Biochemist: The target is a Bacteroidota RelE/ParE family toxin: MARQIRYSVRASEEQEKLYEYLLVKFGEITVIETDQVIEKIKKQLTNMPFLGKTVKRKNWRLRYVIVKKKLKIYYRINKEYIEIASFRDVRMNPKTLNLKF

The starting nanobody, numbered sequentially, is: QVQLVESGGGLVQPGGSLRLSCAASGFTSSDKAMGWFRQDPGKEREFVAALNLNSGDTAYADSVKGRFTISRDNAKNTLYLQMNNPKPEDTAVYYCARSDSRFFNPRVLGYDYWGQGTQVTVSS

A model of the two together, with the target as the first chain:
């Protein structure tokens, strides 16, 4: 059985802020399209947990995928679920990523 | 007429278990987010757990991860909170909430409908 998706509180807040930003700047259609792409990626991750690139070589469970060349989705592989850990703009400094392992 | 009705609260011993229910009625869509919040007297409501009714995605506060499980019964339009291994600090009034948005939001301001609450007391 495929793993379930869980959000960290941080990721939930970041996705909300992302959608608020997209709504104001680009309108509702862009929000809907972005949401559909994110939902498709989440489904792929439940079936192919190793799809994303590792953040650090020694921690194979923390990974990311890039969506629309602009958005990084960080996630953790757990025995029973995939945790969505953070949503970040690809231009953000990786040194400000403060995810616990 | 939309309505959320919590039930299942009561007294529970530490290490025991309790299941809260939230019956939802009058809603015309099944793609919305629902959640559980709790509140001590004199404090702001605190996020506990949330579920997206369409995707099944969840989120949990760090304080309840591994102990509480949010779930639903689509046939009965009912949201559940299974509380395993409760602690005295879990004592609170628990509220069921529902958003008008299909977007996942763990914050109080993201929820438009609220139940009246059910008291959970974890004995010391």

Where does it sit?

Structural biologist: Its CDR2 pairs backbone to backbone with the target strand at Ile5 and Tyr7, while CDR3 lies against helices bearing Glu16, Tyr19 and Asp35. All structures and outcomes here are computed, not measured.

Biochemist: Does F103R/P106R make it attach better?

Structural biologist: No, it is predicted to attach far less well. Binder Phe103 lay against target Tyr19, Val31 and Asp35, and Pro106 against Ser12. Long, charged arginines may fit these spots poorly, and the mutant has no reliable placement.

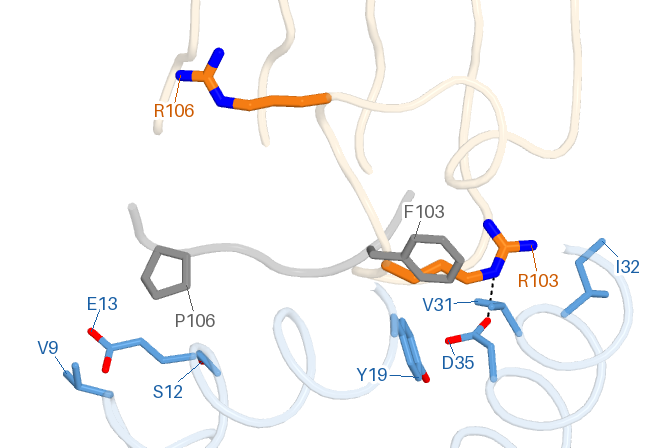
F103R/P106R near target Ser12, Tyr19 and Val31, with old side chains gray, new ones orange and target residues blue. Each close-up shows one of several predicted models, with close polar atoms joined by dashes; the text follows the consensus of the predictions, so the two can differ.

Biochemist: Is N105R/L109R favourable?

Structural biologist: Yes, it is predicted to be, and becomes the incumbent. Binder position 105 trades a hydrogen bond to target Glu16 for a salt bridge, plausibly the gain. Position 109 makes no lasting contact either way.

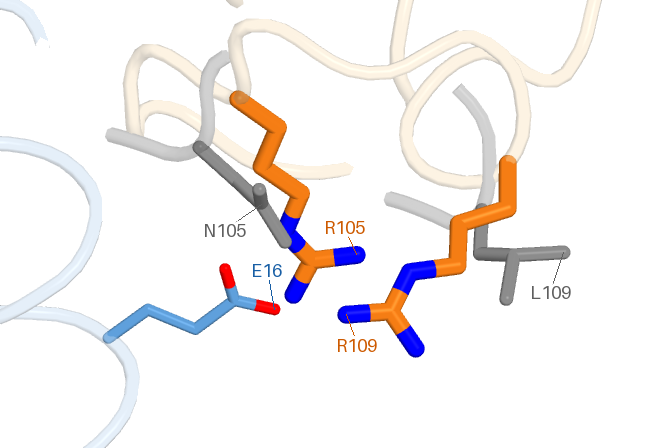
N105R/L109R beside target Glu16.

Biochemist: Does it bind better with F104Y/P106R/R107Y?

Structural biologist: No, far worse in the model, with no dependable pose. In the incumbent, Phe104 meets target Tyr7, Pro106 meets Val9 and Glu13, and Arg107 pairs with Glu13. Both mutants containing P106R fare badly, suggesting limited room there.

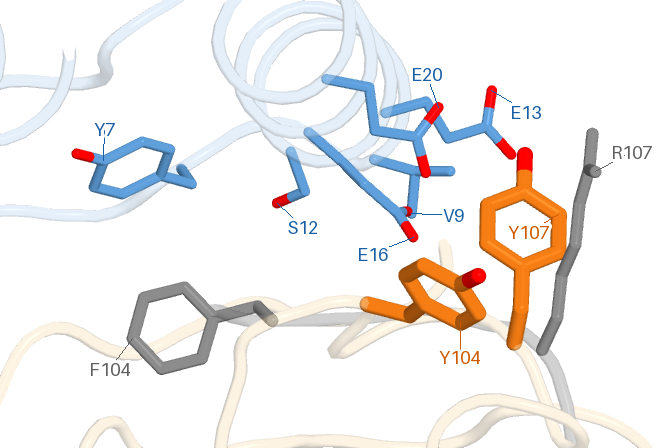
F104Y/R107Y laid onto the earlier pose, near target Tyr7 and Glu13.

Biochemist: Should D100N/P106V/G110N bind worse than the incumbent?

Structural biologist: No, it is expected to bind better, and takes over. Binder Val106 rests against target Ser12 and Glu13, and Asn110 hydrogen-bonds to Glu16, a contact glycine lacked. Position 100 stays out of steady contact. Credit can't be divided.

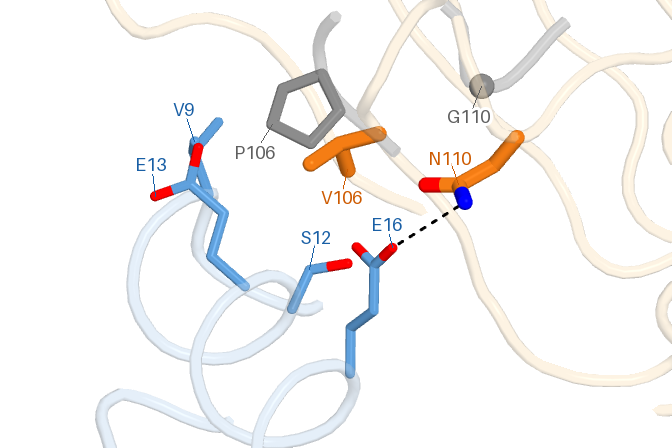
P106V/G110N near target Ser12, Glu13 and Glu16.

Biochemist: Does D57E/F103E/F104W hold on as well?

Structural biologist: No, its predicted hold is far weaker, and its position uncertain. Binder Asp57 sat against target Ile5 and Tyr7, salt-bridging Lys42. Glutamate keeps the charge but may be too long. Meanwhile, binder Glu103 could repel target Asp35, and Trp104 could crowd Tyr7.

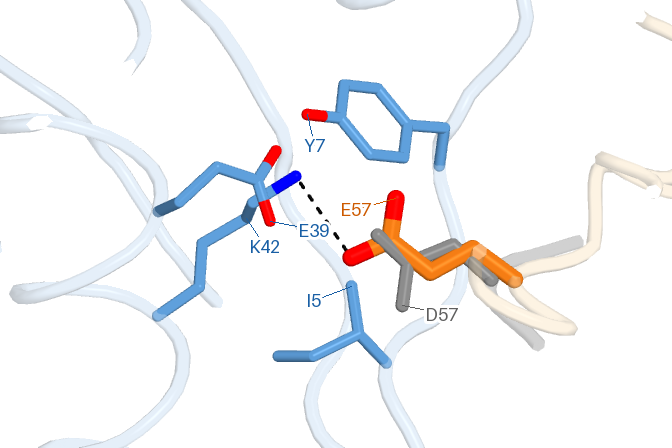
D57E among target Ile5, Tyr7, Glu39 and Lys42.

Biochemist: Does D57Y/V106K attach better?

Structural biologist: No, far less well by prediction, with no trustworthy pose. Tyrosine cannot keep the salt bridge to target Lys42, and lysine may be too long for valine's place against target Ser12 and Glu13.

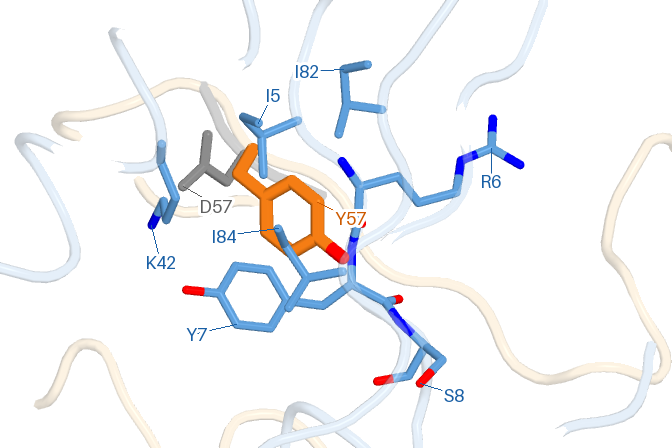
D57Y laid onto the earlier pose, near target Ile5, Tyr7 and Lys42.

Biochemist: Is F103H/R107H favourable?

Structural biologist: No, it is predicted to be unfavourable. Binder His103 keeps target Tyr19 but loses Val31 and Asp35. Position 107 swaps its salt bridge with target Glu16 for a hydrogen bond to Glu13. Either loss could matter.

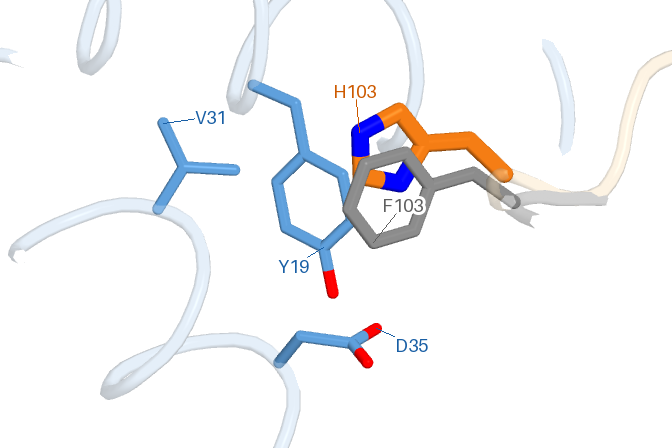
F103H beside target Tyr19, Val31 and Asp35.

Biochemist: Does R105N/V106P/N110G improve binding?

Structural biologist: No, modelled binding is worse. These reversions remove the bonds from binder Arg105, Asn110 and, indirectly, Arg107 to target Glu16, while Pro106 only grazes Ser12. That suggests the restored residues serve this helix less well as a group.

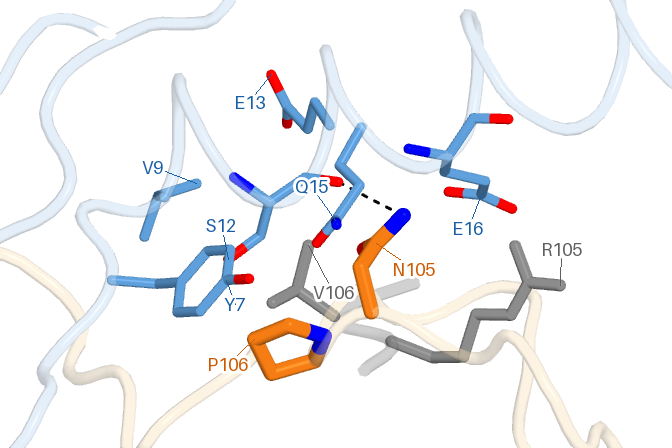
R105N/V106P near target Ser12, Glu13 and Glu16.

Biochemist: Should S55K/F104A bind worse?

Structural biologist: No, it is predicted to bind better, making it the incumbent. Binder Ser55 only brushed target Gln4, whereas Lys55 salt-bridges Asp35 and Glu39, though binder Arg102 loses its bridge to Asp35. Ala104 gives up target Tyr7, and binder Arg105 moves against Tyr7 and Ser12, hydrogen-bonding to Gln15. Removing the ring may make room for it.

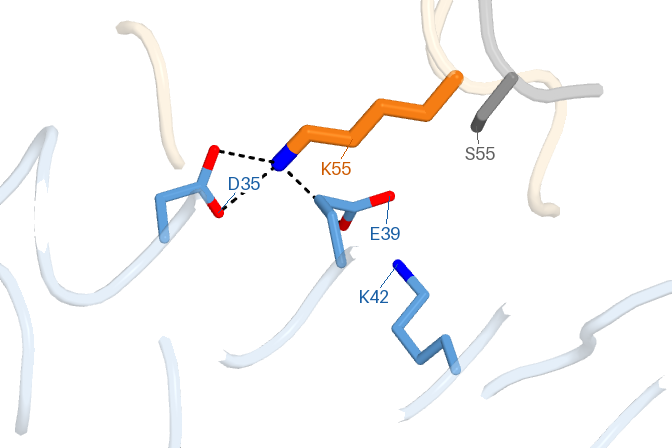
S55K near target Asp35, Glu39 and Lys42.

Biochemist: Does R102F/R105S/N110S hold on as well?

Structural biologist: Yes, about as well in the model, so the incumbent stays. Binder Ser105 loses arginine's contacts with target Tyr7, Ser12 and Gln15, but both serines hydrogen-bond to Glu16. Binder Phe102 gains target Tyr19 and Val31, perhaps compensating.

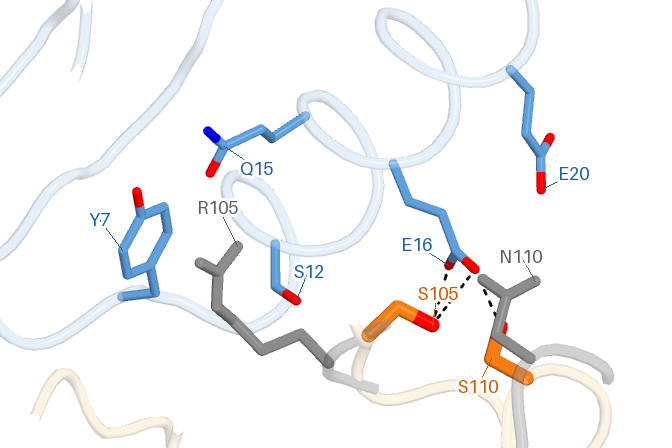
R105S/N110S near target Tyr7, Gln15 and Glu16.

Biochemist: Does A59P/R102Y attach better?

Structural biologist: No, it is expected to attach far less well. Binder Tyr102 gains target Ile32 and Asp35, but Pro59 loosens from Tyr7, Thr58 loses its backbone bonds to Ile5 and Tyr7, and Tyr60 leaves Arg6. Proline probably distorts the paired strand.

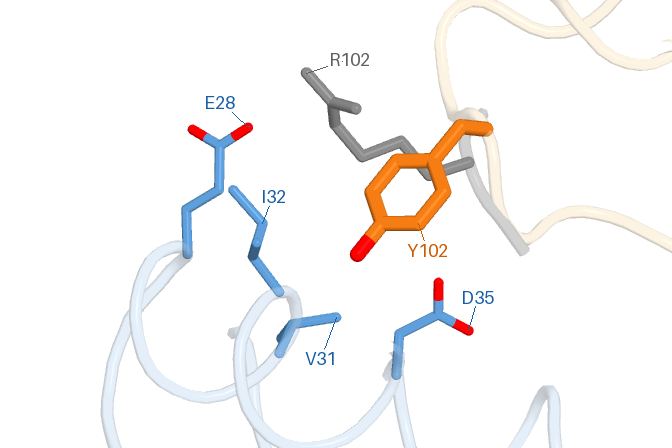
R102Y near target Val31, Ile32 and Asp35.

Biochemist: Is F103K/R107Y favourable?

Structural biologist: No, the prediction is strongly unfavourable. Binder position 103 leaves target Tyr19 for Glu16, and Tyr107 hydrogen-bonds to Glu13 in place of salt bridges to Glu16 and Glu20. Binder Arg105 also loses Tyr7, Ser12 and Gln15. New bonds to target Glu16 apparently don't compensate.

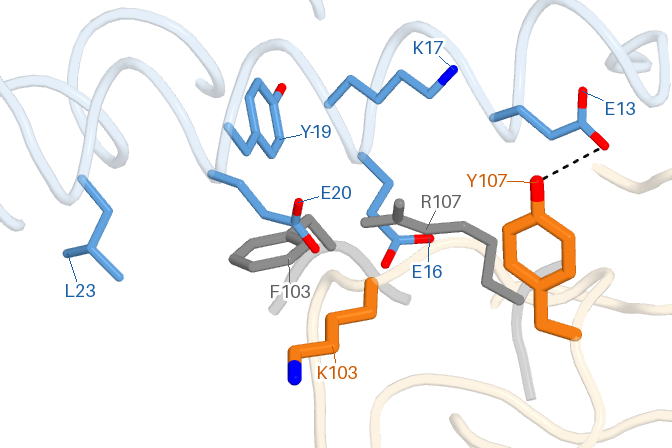
F103K/R107Y near target Glu16, Tyr19 and Glu20.

Biochemist: Is binding better with R107I/N110K?

Structural biologist: No, computed binding is far worse. The pose changes, with binder Ile107 abandoning target Glu16 and Glu20 for Tyr19, Val31 and Asp35. Lys110 has no stable partner.

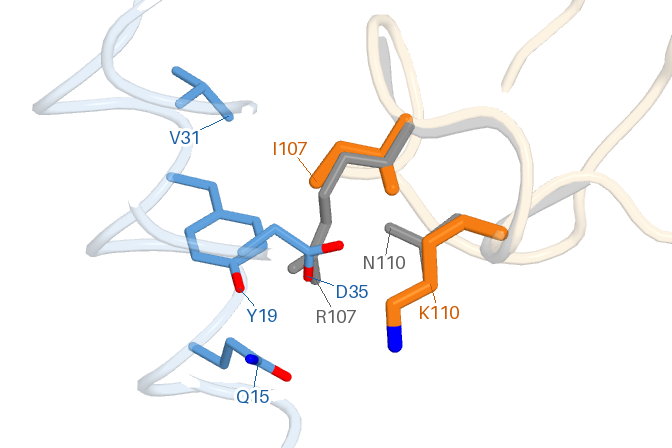
R107I/N110K with the old binder laid onto the new pose, near target Tyr19, Val31 and Asp35.

Biochemist: Should R107N/N110K bind worse than the incumbent?

Structural biologist: No, it is predicted to be about level, and the incumbent stays. Binder Asn107 only skims target Glu16, while Lys110 salt-bridges Glu20, which binder Arg109 releases. So Arg107 is replaceable here. Only position 107 differs from the previous mutant, implicating isoleucine in that drop.

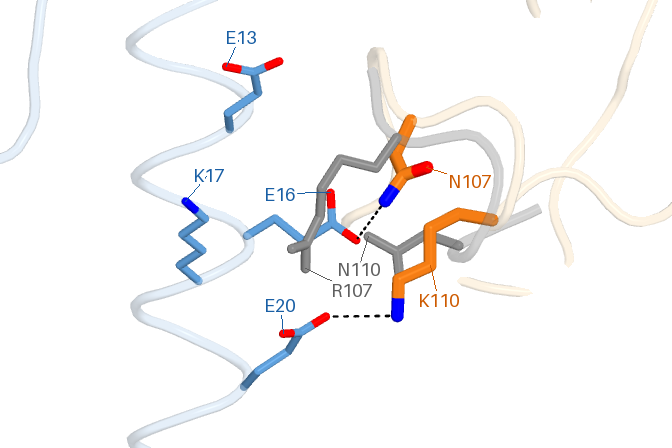
R107N/N110K near target Glu16 and Glu20.

Biochemist: Does K55R/D57L hold on as well?

Structural biologist: No, its modelled hold is far weaker, with no convincing placement. Arginine could in principle keep lysine's bridges to target Asp35 and Glu39, but leucine cannot pair with Lys42, so I suspect D57L.

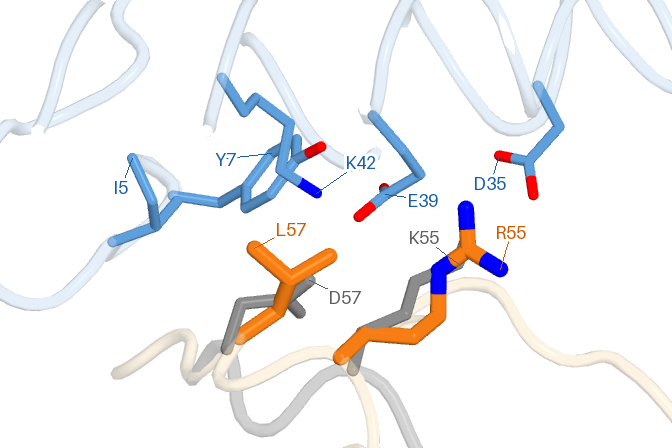
K55R/D57L laid onto the earlier pose, near target Asp35, Glu39 and Lys42.

Biochemist: Does R107L/N110Y attach better?

Structural biologist: No, far less well by prediction. Binder Leu107 leaves the glutamates for target Tyr19, Val31, Ile32 and Asp35, and Tyr110 loses asparagine's bond to Glu16. Like isoleucine, leucine may draw the loop toward that largely hydrophobic patch.

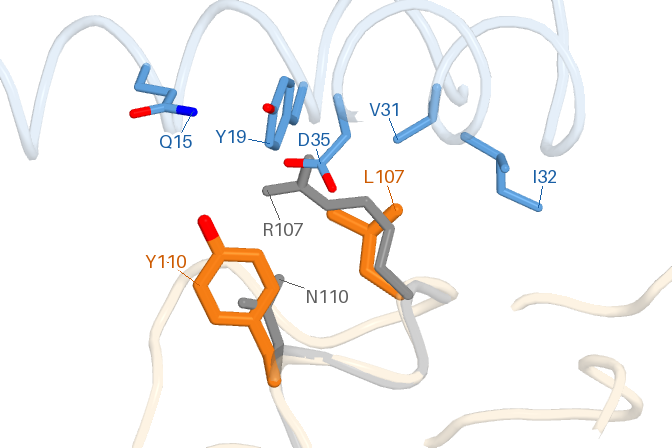
R107L/N110Y with the old binder laid onto the new pose, near target Tyr19, Val31 and Ile32.

Biochemist: Is D57R/N110H favourable?

Structural biologist: No, it is predicted to be very unfavourable, and no pose is credible. Binder Asp57 sits near target Glu39, a like charge, but arginine would face repulsion from Lys42 instead. The bond from binder Asn110 to target Glu16 is also at stake.

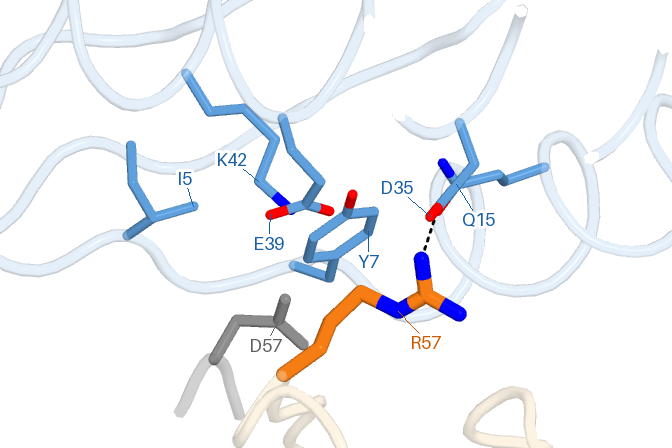
D57R among target Tyr7, Glu39 and Lys42.

Biochemist: Which design is best overall?

Structural biologist: The one carrying S55K/D100N/F104A/N105R/P106V/L109R/G110N. It is predicted to bind far better than the start, with moderate confidence in its interface: QVQLVESGGGLVQPGGSLRLSCAASGFTSSDKAMGWFRQDPGKEREFVAALNLNKGDTAYADSVKGRFTISRDNAKNTLYLQMNNPKPEDTAVYYCARSNSRFARVRVRNYDYWGQGTQVTVSS

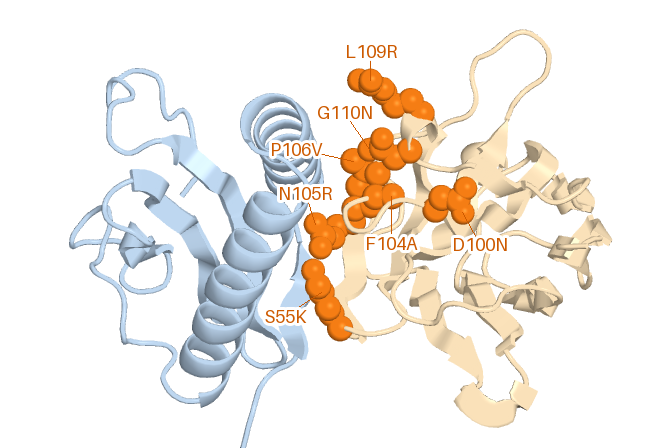
The final complex, target pale blue and binder pale orange, with changed side chains as orange spheres.

Biochemist: What does this target want from a binder?

Structural biologist: The predictions favour intact strand pairing between binder Thr58 and target Ile5 and Tyr7, flanked by Asp57 facing target Lys42 and by Ala59. They favour binder Lys55 for target Asp35 and Glu39, Phe103 against Tyr19, and a small residue at 104 alongside compact Val106. Binder positions 105, 107 and 110 suit positive or small polar side chains near target Glu16 and Glu20, with Arg109 also reaching Glu20.

They disfavour replacing binder Asp57 or Phe103, proline at 59, long basic residues at 106, and hydrophobic or aromatic ones at 107. Every mutant combined several mutations, so most of these single-position preferences remain inferences.